The starting design was an antibody Fv modelled against a lipocalin/cytosolic fatty-acid binding domain-containing protein from Nymphalidae, where it lay across several strands and enclosed an adjoining loop.

Target sequence: MSFSGKKFRRVKCENIDKLLAATHANDDIVRVLKMKAPLVTYTMIDEQTLHMDLDMDGQQMSHTFKLGEEHVLEKKDGRKVKMTYTIEGNNVIKQVIKMPDGKTAYFRKEFNDNEIKMIVTMHGTDLNATIYYEMVQ

Starting design: VH: QVQLVQSGAEVKKPGASVKVSCKASGYIIAEYVMNWMRQAPGQGLEWMGWINQKLGKLKYADKFQGRVTFTLDTSISTAYMELSRLRSDDTAVYYCARDNPEVDALDYWGQGTLVTVSS VL: DVVMTQSPLSLPVTLGQPASISCRSSQSHGLKILYTTLHWYLQKPGQSPQLLIYKVSNRFSGVPDRFSGSGSGTDFTLKISRVEAEDVGVYYCMQSGPLTDTFGQGTKLEIK

Structure prediction before any mutation:
């Protein structure tokens, strides 16, 4: 995987506000999608295991995912967030997030040599948003 | 208007149990997670755990596991915290507080219940 | 286990002067960080704690605008731009996780 271990920084976004308004996204998703210049690294640990490092305004987050396996986070009030990562071909990471309100967000991360094009869609609308990242050293 | 009113102060001997009540008004008590905290004299706040009656779930902080029980009686809108096998270092003010999922924080607190454990 | 460390533990302040309280979390990773946030509570003398700031930087209803919260990563700050007599009390940060909550040790703010 040519993307593995490479660091990328968000550089611009298109249609984020329109998508969020049309889907009434919750405050936490709005905050994540509208962060200034987040820094991300995806690392393949093995053929079925993806590690993610994310720096969101100085808040660092890391997690390891089994590809194709649904990961569930349950809150004390019973709300569940479900997340699945898959890989398509050798240069596309797909992420599905199922939110507690029944809404589903889809992230398609298309890698080339030094860029990520991330297409964001939500179930129930034809609108999409695009988030662009550039590789950093 | 949301209000949490707790039972009065108690004096207990070591080895006894205490049951503190927390009566809710202004909302449906079972629809929100109820948290319990305590504060020893001159000390900071300590989280004890929560009960979610709607889902039949609860969590006790590890320190209290095996000694504490949370219950809730929806018919009288009252939550209870029972602490058993009391010792002198359980002397504290005990608080209930409502967890509001919109802010992910404890938005309303009871007035506190002083439990004194002395021989 | 999460540890929340506050600094300073005691904060004598002259009326009208600014005050700043730090809170540092020992937890910084994992999927649960998406639903882990930080709040500030004030316990005035003889009273129950009250919510001041939720989700790092949001003032709760009725909290004066001289109170502000900020932070990133594991480091968070509560600031009071001009301390007033009514601000006396003990300030607690609390990390709210998906299943567990953890209080800092508290910072006692006093007027010099």
């Amino acid at each position: 995987m040519s993307f593995s271990g490479k660091k990328f920084r968000r550089v611009k976004c298109e249609n984020i506000d329109k998508l969020l308004a049309a889907t009434h996204a919750n405050d936490d998703i709005v905050r994540v999608l509208k962060m200034k210049a987040p820094l991300v690294t995806y690392t393949m640990i093995d053929e079925q295991t993806l590690h993610m490092d994310l720096d969101m305004d100085g808040q660092q987050m890391s997690h390891t995912f089994k590809l194709g396996e649904e990961h569930v986070l349950e809150k004390k009030d019973g709300r569940k967030v479900k997340m699945t990562y898959t890989i398509e071909g050798n240069n596309v990471i797909k992420q599905v997030i199922k939110m507690p309100d029944g809404k589903t967000a889809y992230f398609r991360k298309e890698f080339n040599d030094n860029e990520i094009k991330m297409i964001v869609t939500m179930h129930g609308t034809d609108l999409n948003a695009t988030i662009y990242y550039e590789m950093v050293q | 208007q949301v209000q949490l009113v707790q039972s009065g102060a108690e004096v207990k001997k070591p080895g006894a149990s205490v049951k503190v009540s927390c009566k809710a008004s202004g909302y449906i008590i079972a629809e929100y997670v109820m948290n319990w905290m305590r504060q020893a004299p001159g000390q900071g706040l300590e989280w004890m755990g929560w009960i979610n009656q709607k889902l039949g779930k609860l969590k006790y902080a590890d320190k209290f596991q095996g000694r504490v029980t949370f219950t809730l009686d929806t018919s009288i809108s009252t939550a209870y915290m029972e602490l058993s096998r009391l010792r002198s270092d359980d002397t504290a003010v005990y608080y209930c507080a409502r967890d509001n999922p919109e802010v992910d924080a404890l938005d309303y607190w009871g007035q506190g219940t002083l439990v004194t454990v002395s021989s | 286990d999460v540890v929340m460390t506050q600094s300073p533990l005691s904060l004598p302040v002259t009326l009208g002067q600014p005050a700043s309280i730090s809170c540092r979390s020992s937890q910084s990773h994992g999927l649960k960080i998406l639903y882990t946030t930080l709040h500030w509570y004030l316990q005035k003398p003889g009273q129950s704690p009250q919510l001041l700031i939720y989700k790092v930087s949001n003032r709760f209803s009725g909290v004066p605008d001289r109170f502000s919260g900020s932070g990133s990563g594991t480091d968070f700050t509560l600031k009071i731009s001009r301390v007033e007599a009514e601000d006396v009390g003990v300030y607690y940060c609390m990390q709210s996780g998906p299943l567990t909550d953890t209080f800092g040790q508290g910072t006692k703010l006093e007027i010099k």

All structures and binding outcomes described here came from computation, and none was measured experimentally. Binder residues are marked HC (heavy chain) or LC (light chain) and numbered sequentially along each chain; unmarked residues belong to the target.

Target Lys76 formed salt bridges with HC Asp99 and LC Asp101 and lay against HC Val33 and HC Trp50, while its backbone hydrogen-bonded to HC Asn52 and LC Pro98. Nearby, HC Asp104 paired with Lys75 and Arg79, and HC Lys57 with Glu74. CDR-L1 covered a hydrophobic patch that included Met61, Phe65, Leu73, Val81 and Met83. Each candidate was compared with the baseline, the best design up to that point.

## Candidate 1

LC L31P with LC D101L was predicted to impair binding and was dropped. LC Leu31 had packed against His63, Phe65 and Met83, with a backbone hydrogen bond to His63, while LC Asp101 had paired with Lys76. No reliable pose emerged, and the two effects could not be separated.

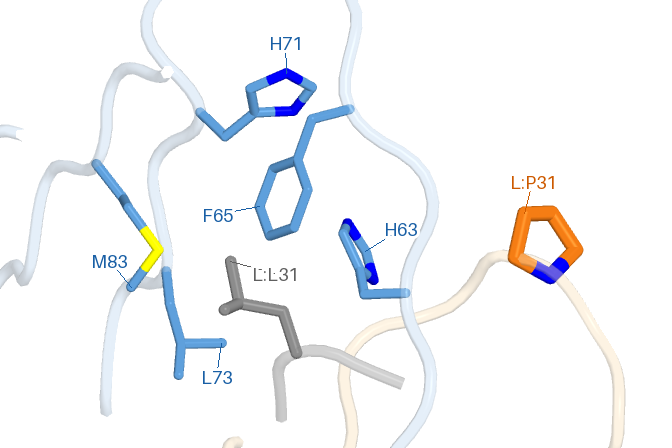
LC L31P near target His63, Phe65 and Met83, with the variant overlaid on the earlier pose (old side chain gray, new orange, target residues blue). Here and below, any dashes link polar atoms that lie close in one sampled model; some don't hold up in repeat predictions, and the text doesn't count them.

## Candidate 2

Paired with HC P101R, LC L31P again underperformed in silico. In CDR-H3, HC Pro101 had made a backbone hydrogen bond to Arg79. The new contacts were uncertain, but suspicion fell on the recurring LC proline, which lacks an amide hydrogen and restricts loop shape.

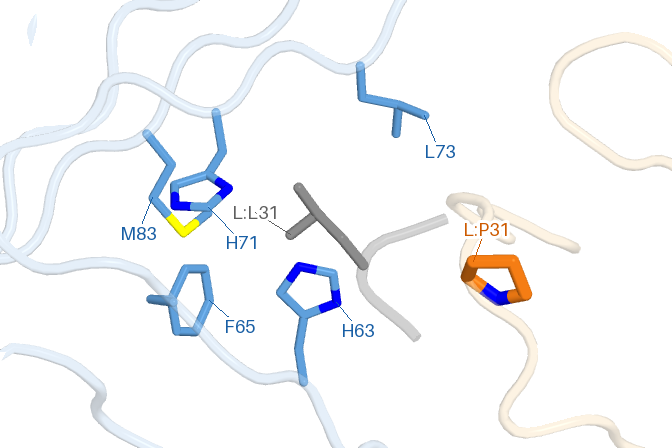
LC L31P superposed on the earlier pose, beside target His63, Phe65, Leu73 and Met83.

## Candidate 3

Predicted affinity fell sharply with HC N52D. This CDR-H2 asparagine had hydrogen-bonded to the Lys76 backbone, and the variant could not be placed with confidence. Aspartate is similar in size but cannot donate a side-chain hydrogen bond, suggesting that the amide mattered.

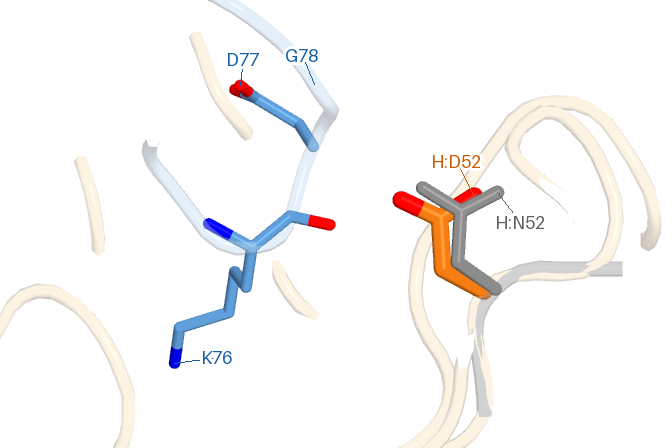
HC N52D laid onto the earlier pose, with target Lys76, Asp77 and Gly78.

## Candidate 4

HC N52G and LC G30D together were expected to reduce affinity. Glycine removed the same amide, while aspartate added charge where LC Gly30 had only grazed Met61, Ser62 and His63. Without a dependable pose, either change could have been responsible.

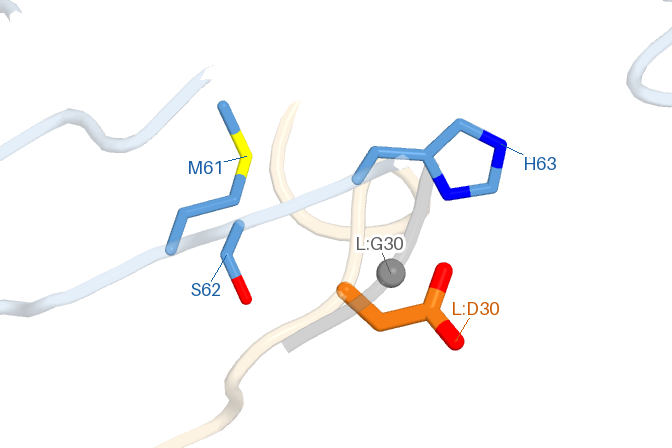
LC G30D beside target Met61, Ser62 and His63.

## Candidate 5

HC W50S underperformed in silico. The CDR-H2 tryptophan had rested against Lys76, and the serine variant had no well-defined binding mode. An indole offers a broad face to lysine's long side chain, which serine probably could not replace.

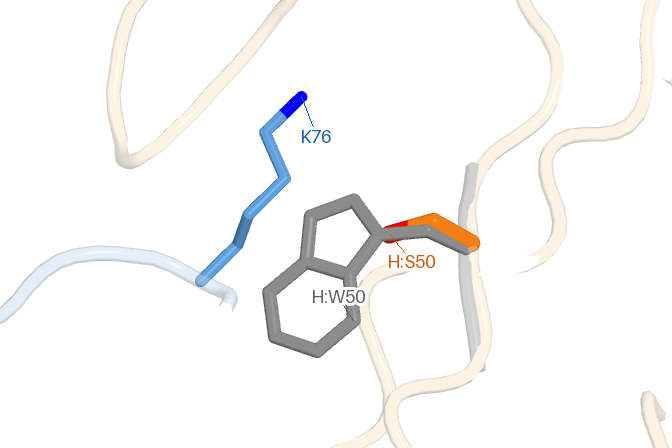
HC W50S and target Lys76, with the variant set on the earlier pose.

## Candidate 6

HC W50Q was predicted to impair binding severely. It too gave no trustworthy pose. Glutamine is longer than serine but flexible and polar, so packing against Lys76 appeared to require more than reach.

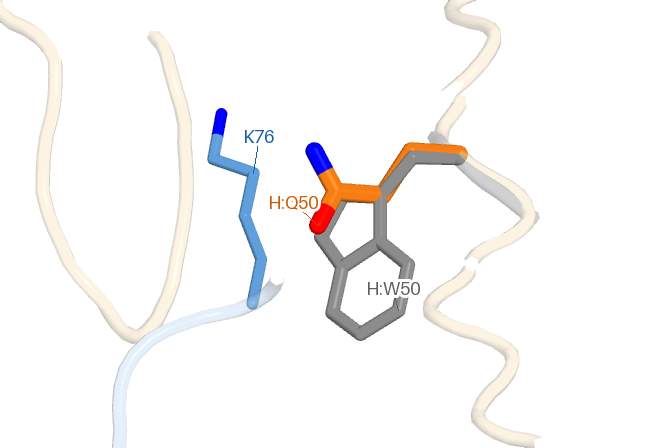
HC W50Q overlaid on the earlier pose, next to target Lys76.

## Candidate 7

With HC W50Y and LC K32F, predicted affinity fell, and the starting design remained the baseline. Tyrosine offered Lys76 a smaller ring, while phenylalanine replaced a lysine that had scarcely reached Leu73. The uncertain pose and paired changes left open whether tyrosine alone would be tolerated.

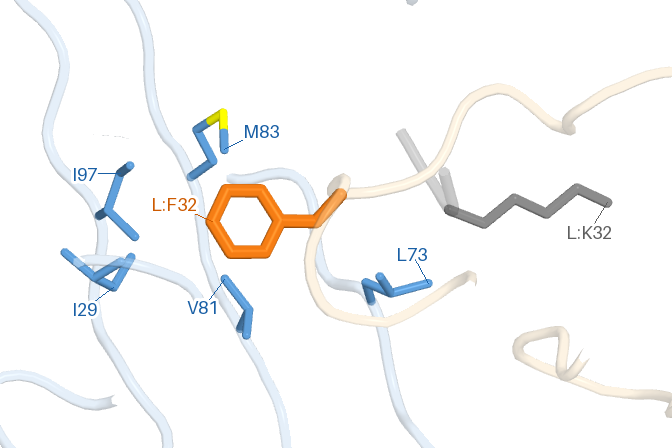
LC K32F superposed on the earlier pose, among target Ile29, Leu73, Val81, Met83 and Ile97.

## Candidate 8

HC P101R with LC T37Y was predicted to improve binding, and both were carried forward. HC Arg101 kept the backbone bond to Arg79. LC Thr37 had lacked a steady contact, whereas tyrosine hydrogen-bonded to Asp28 and packed against Arg31. The backbones of LC Ile33 and LC Thr36 also gained bonds to Arg31, and LC Leu34 met Asp28. Engaging this helical surface plausibly explained the gain, although neither change was tested alone.

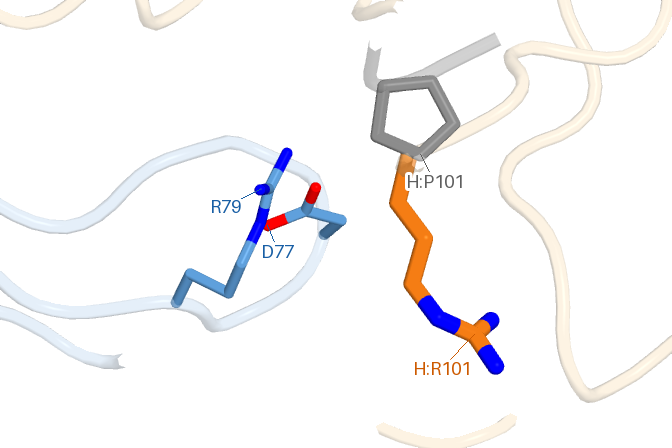
HC P101R with target Asp77 and Arg79.

## Candidate 9

HC R101Y with LC L34Y was expected to reduce affinity greatly. HC Arg101 had bonded to Arg79 through its backbone, and LC Leu34 had packed against Asp28 and Val81. Either rigid ring might have crowded its site, but no credible pose was available to show this.

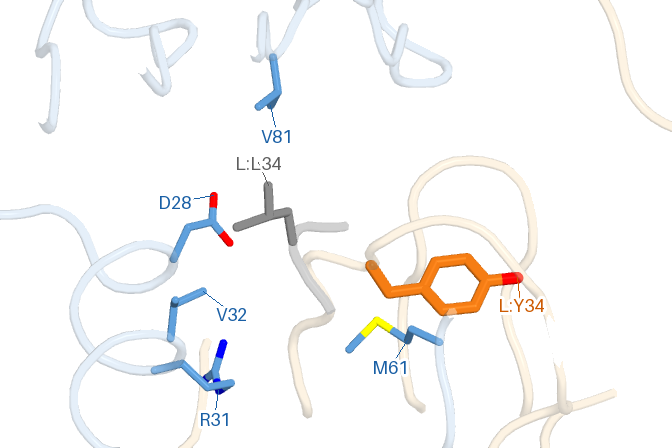
LC L34Y amid target Asp28, Arg31, Val32, Met61 and Val81.

## Candidate 10

Predicted affinity rose with LC Y35L and LC N58K, which both entered the baseline. Leucine preserved the tyrosine's packing against Leu73, Lys75 and Val81, so the ring seemed dispensable. In CDR-L2, lysine formed a salt bridge with Asp27 where asparagine had made no lasting contact. That pairing may have helped offset the lost contact between LC Leu34 and Asp28.

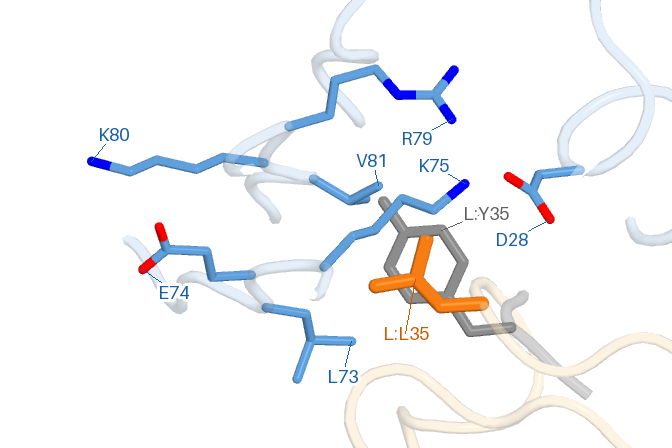
LC Y35L near target Asp28, Leu73, Lys75 and Val81.

## Candidate 11

HC D104Y with LC L99K underperformed in silico by a wide margin. Tyrosine removed the acid that had bridged Lys75 and Arg79, while lysine added positive charge where LC Leu99 had skimmed Glu74, Lys75 and Lys76. Both seemed ill suited to this largely basic stretch, though the pose was unresolved.

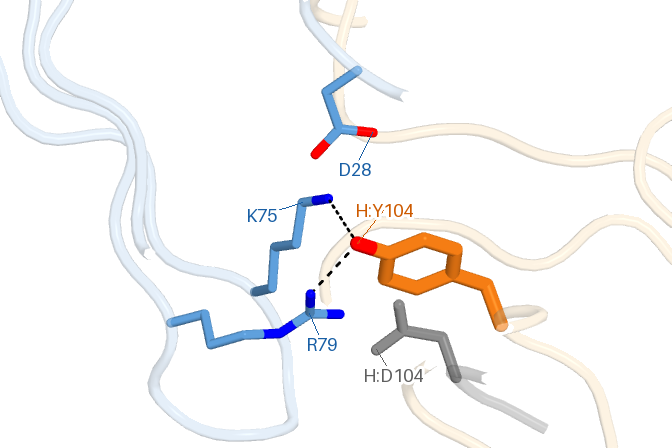
HC D104Y with target Asp28, Lys75 and Arg79.

## Candidate 12

HC R101L and LC Y37H were together predicted to impair binding. Leucine kept the backbone bond to Arg79 and removed a like-charge pairing, but packed against Asp77 instead of Arg79. Histidine retained the Asp28 hydrogen bond and lost the packing against Arg31. Preserving the hydrogen bonds was apparently insufficient.

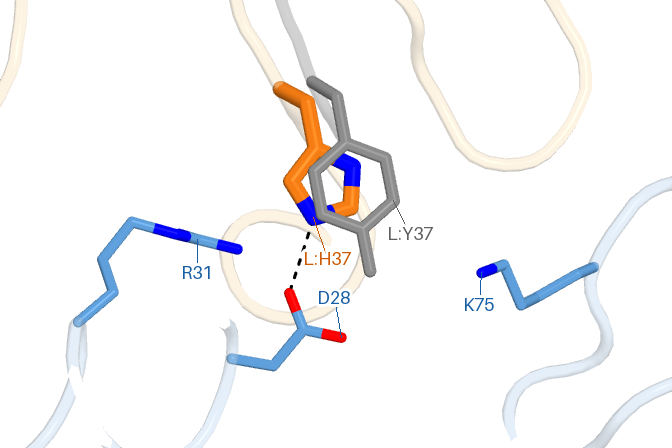
LC Y37H beside target Asp28, Arg31 and Lys75.

## Candidate 13

HC R101K with LC Y37S also lowered predicted affinity, leaving candidate 10 as the baseline. Lysine made the contacts that leucine had made. Serine lost Asp28 and only brushed Arg31, and the LC Leu34 backbone lost its bond to Arg31. Both candidates suggested that LC Tyr37 was useful for its size, but both had also replaced HC Arg101.

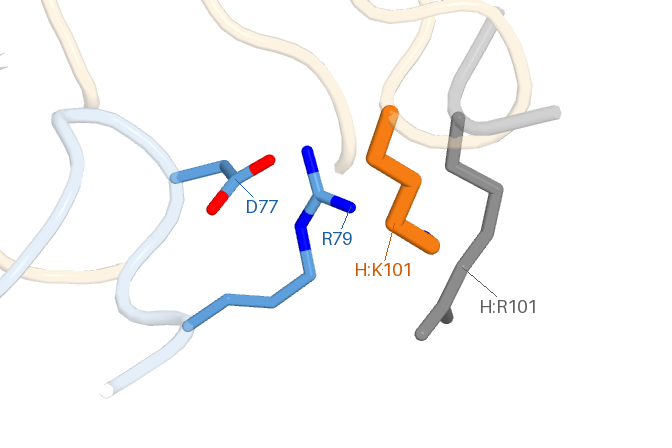
HC R101K next to target Asp77 and Arg79.

## Candidate 14

LC D101L alone outperformed the baseline in silico and was retained. This CDR-L3 change gave up a salt bridge to Lys76 for marginal contact, so local interactions did not explain the gain. Elsewhere, LC Leu31 and LC Leu34 gained packing against Met61, and LC Ile33 against Gln59, although LC Leu34 lost its backbone bond to Arg31. CDR-L1 may have settled more closely while HC Asp99 still balanced Lys76.

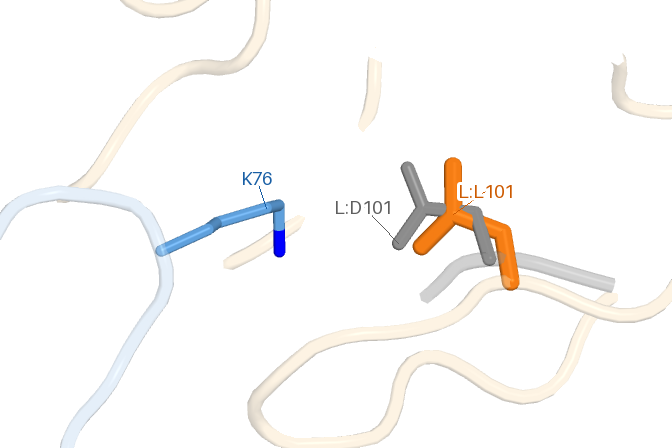
LC D101L and target Lys76.

## Candidate 15

HC N52V was expected to reduce affinity steeply. Valine's side chain could not reproduce the hydrogen bond to the Lys76 backbone, and no convincing pose was found. Like aspartate and glycine, it lacked a side-chain donor, the likeliest common cause.

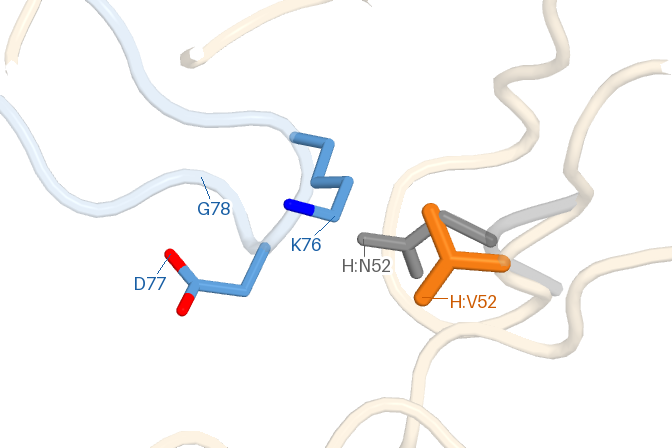
HC N52V set on the earlier pose, near target Lys76, Asp77 and Gly78.

## Candidate 16

With LC Q27H and LC P98D, predicted affinity fell far below the baseline. LC Gln27 had hydrogen-bonded to the Gly58 backbone, and LC Pro98 had made a backbone-to-backbone bond with Lys76. Both replacements made only glancing contacts. LC Leu35 also lost Asp28, although LC Leu34 regained its bond to Arg31. Losing anchors on two target loops probably outweighed that recovery.

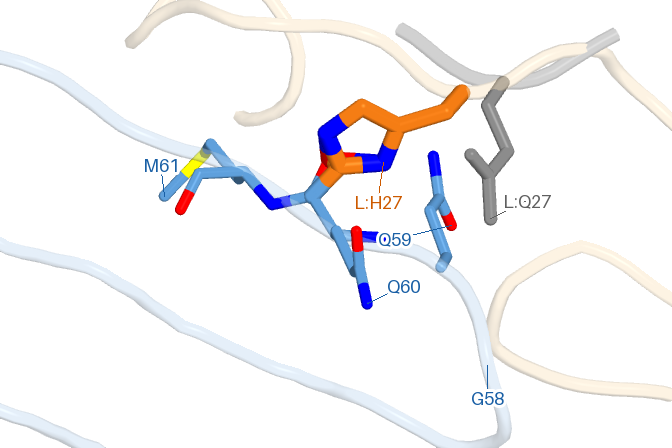
LC Q27H alongside target Gly58, Gln59, Gln60 and Met61.

## Candidate 17

LC L31P with LC I33P was predicted to impair binding greatly and was not kept. LC Leu31 had contacted Met61, His63, Phe65, His71, Leu73 and Met83, whereas proline merely grazed Met61. LC Pro33 kept the backbone bond to Arg31 and packed against Met56 and Met61, but LC Leu34 lost Met61. Vacating the hydrophobic patch seemed the main cost, consistent with candidates 1 and 2.

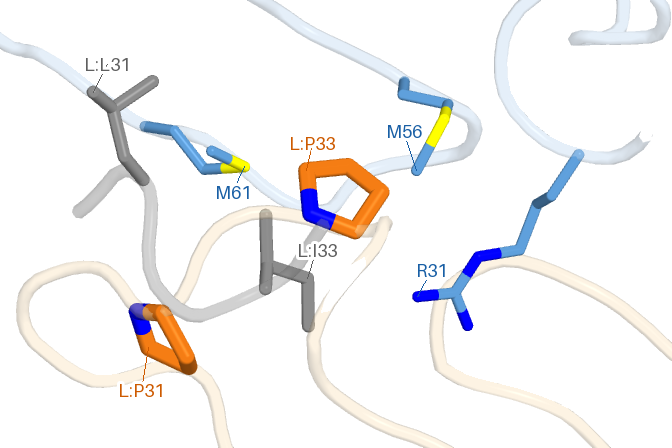
LC L31P and LC I33P near target Arg31, Met56 and Met61, with the old binder laid onto the new pose.

## The resulting design

Candidate 14 was the best overall and far outperformed the start in silico. It carried HC P101R together with LC Y35L, T37Y, N58K and D101L.

Final design: VH: QVQLVQSGAEVKKPGASVKVSCKASGYIIAEYVMNWMRQAPGQGLEWMGWINQKLGKLKYADKFQGRVTFTLDTSISTAYMELSRLRSDDTAVYYCARDNREVDALDYWGQGTLVTVSS VL: DVVMTQSPLSLPVTLGQPASISCRSSQSHGLKILLTYLHWYLQKPGQSPQLLIYKVSKRFSGVPDRFSGSGSGTDFTLKISRVEAEDVGVYYCMQSGPLTLTFGQGTKLEIK

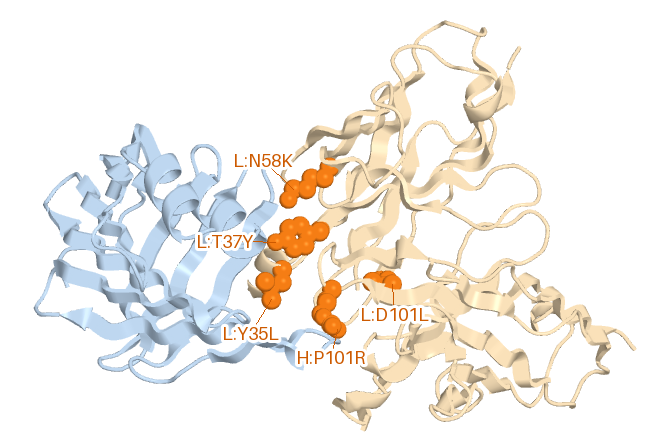
The final complex, with the target pale blue, the binder pale orange and side chains differing from the start as orange spheres.

The predictions favored a binder that held three surfaces. Around the Lys76 loop, they favored a broad aromatic face at HC Trp50 and an amide donor at HC Asn52, accompanied by acids at HC Asp99 and HC Asp104 and backbone bonds from LC Pro98 and HC Arg101. On the hydrophobic strands, the preferred designs used aliphatic side chains at LC Leu31, Ile33, Leu34 and Leu35, with LC Gln27 bonding to nearby Gly58. On the helical surface, they placed a large hydrogen-bonding ring, LC Tyr37, against Asp28 and Arg31, and a positive charge, LC Lys58, opposite Asp27.

The clearest changes to avoid were replacements of HC Trp50 or HC Asn52. Proline at LC position 31, loss of the HC Asp104 charge and smaller residues at LC position 37 were also disfavored, though only in paired changes. Not every salt bridge was worth keeping: at LC position 101, the predictions preferred leucine to a second acid beside Lys76.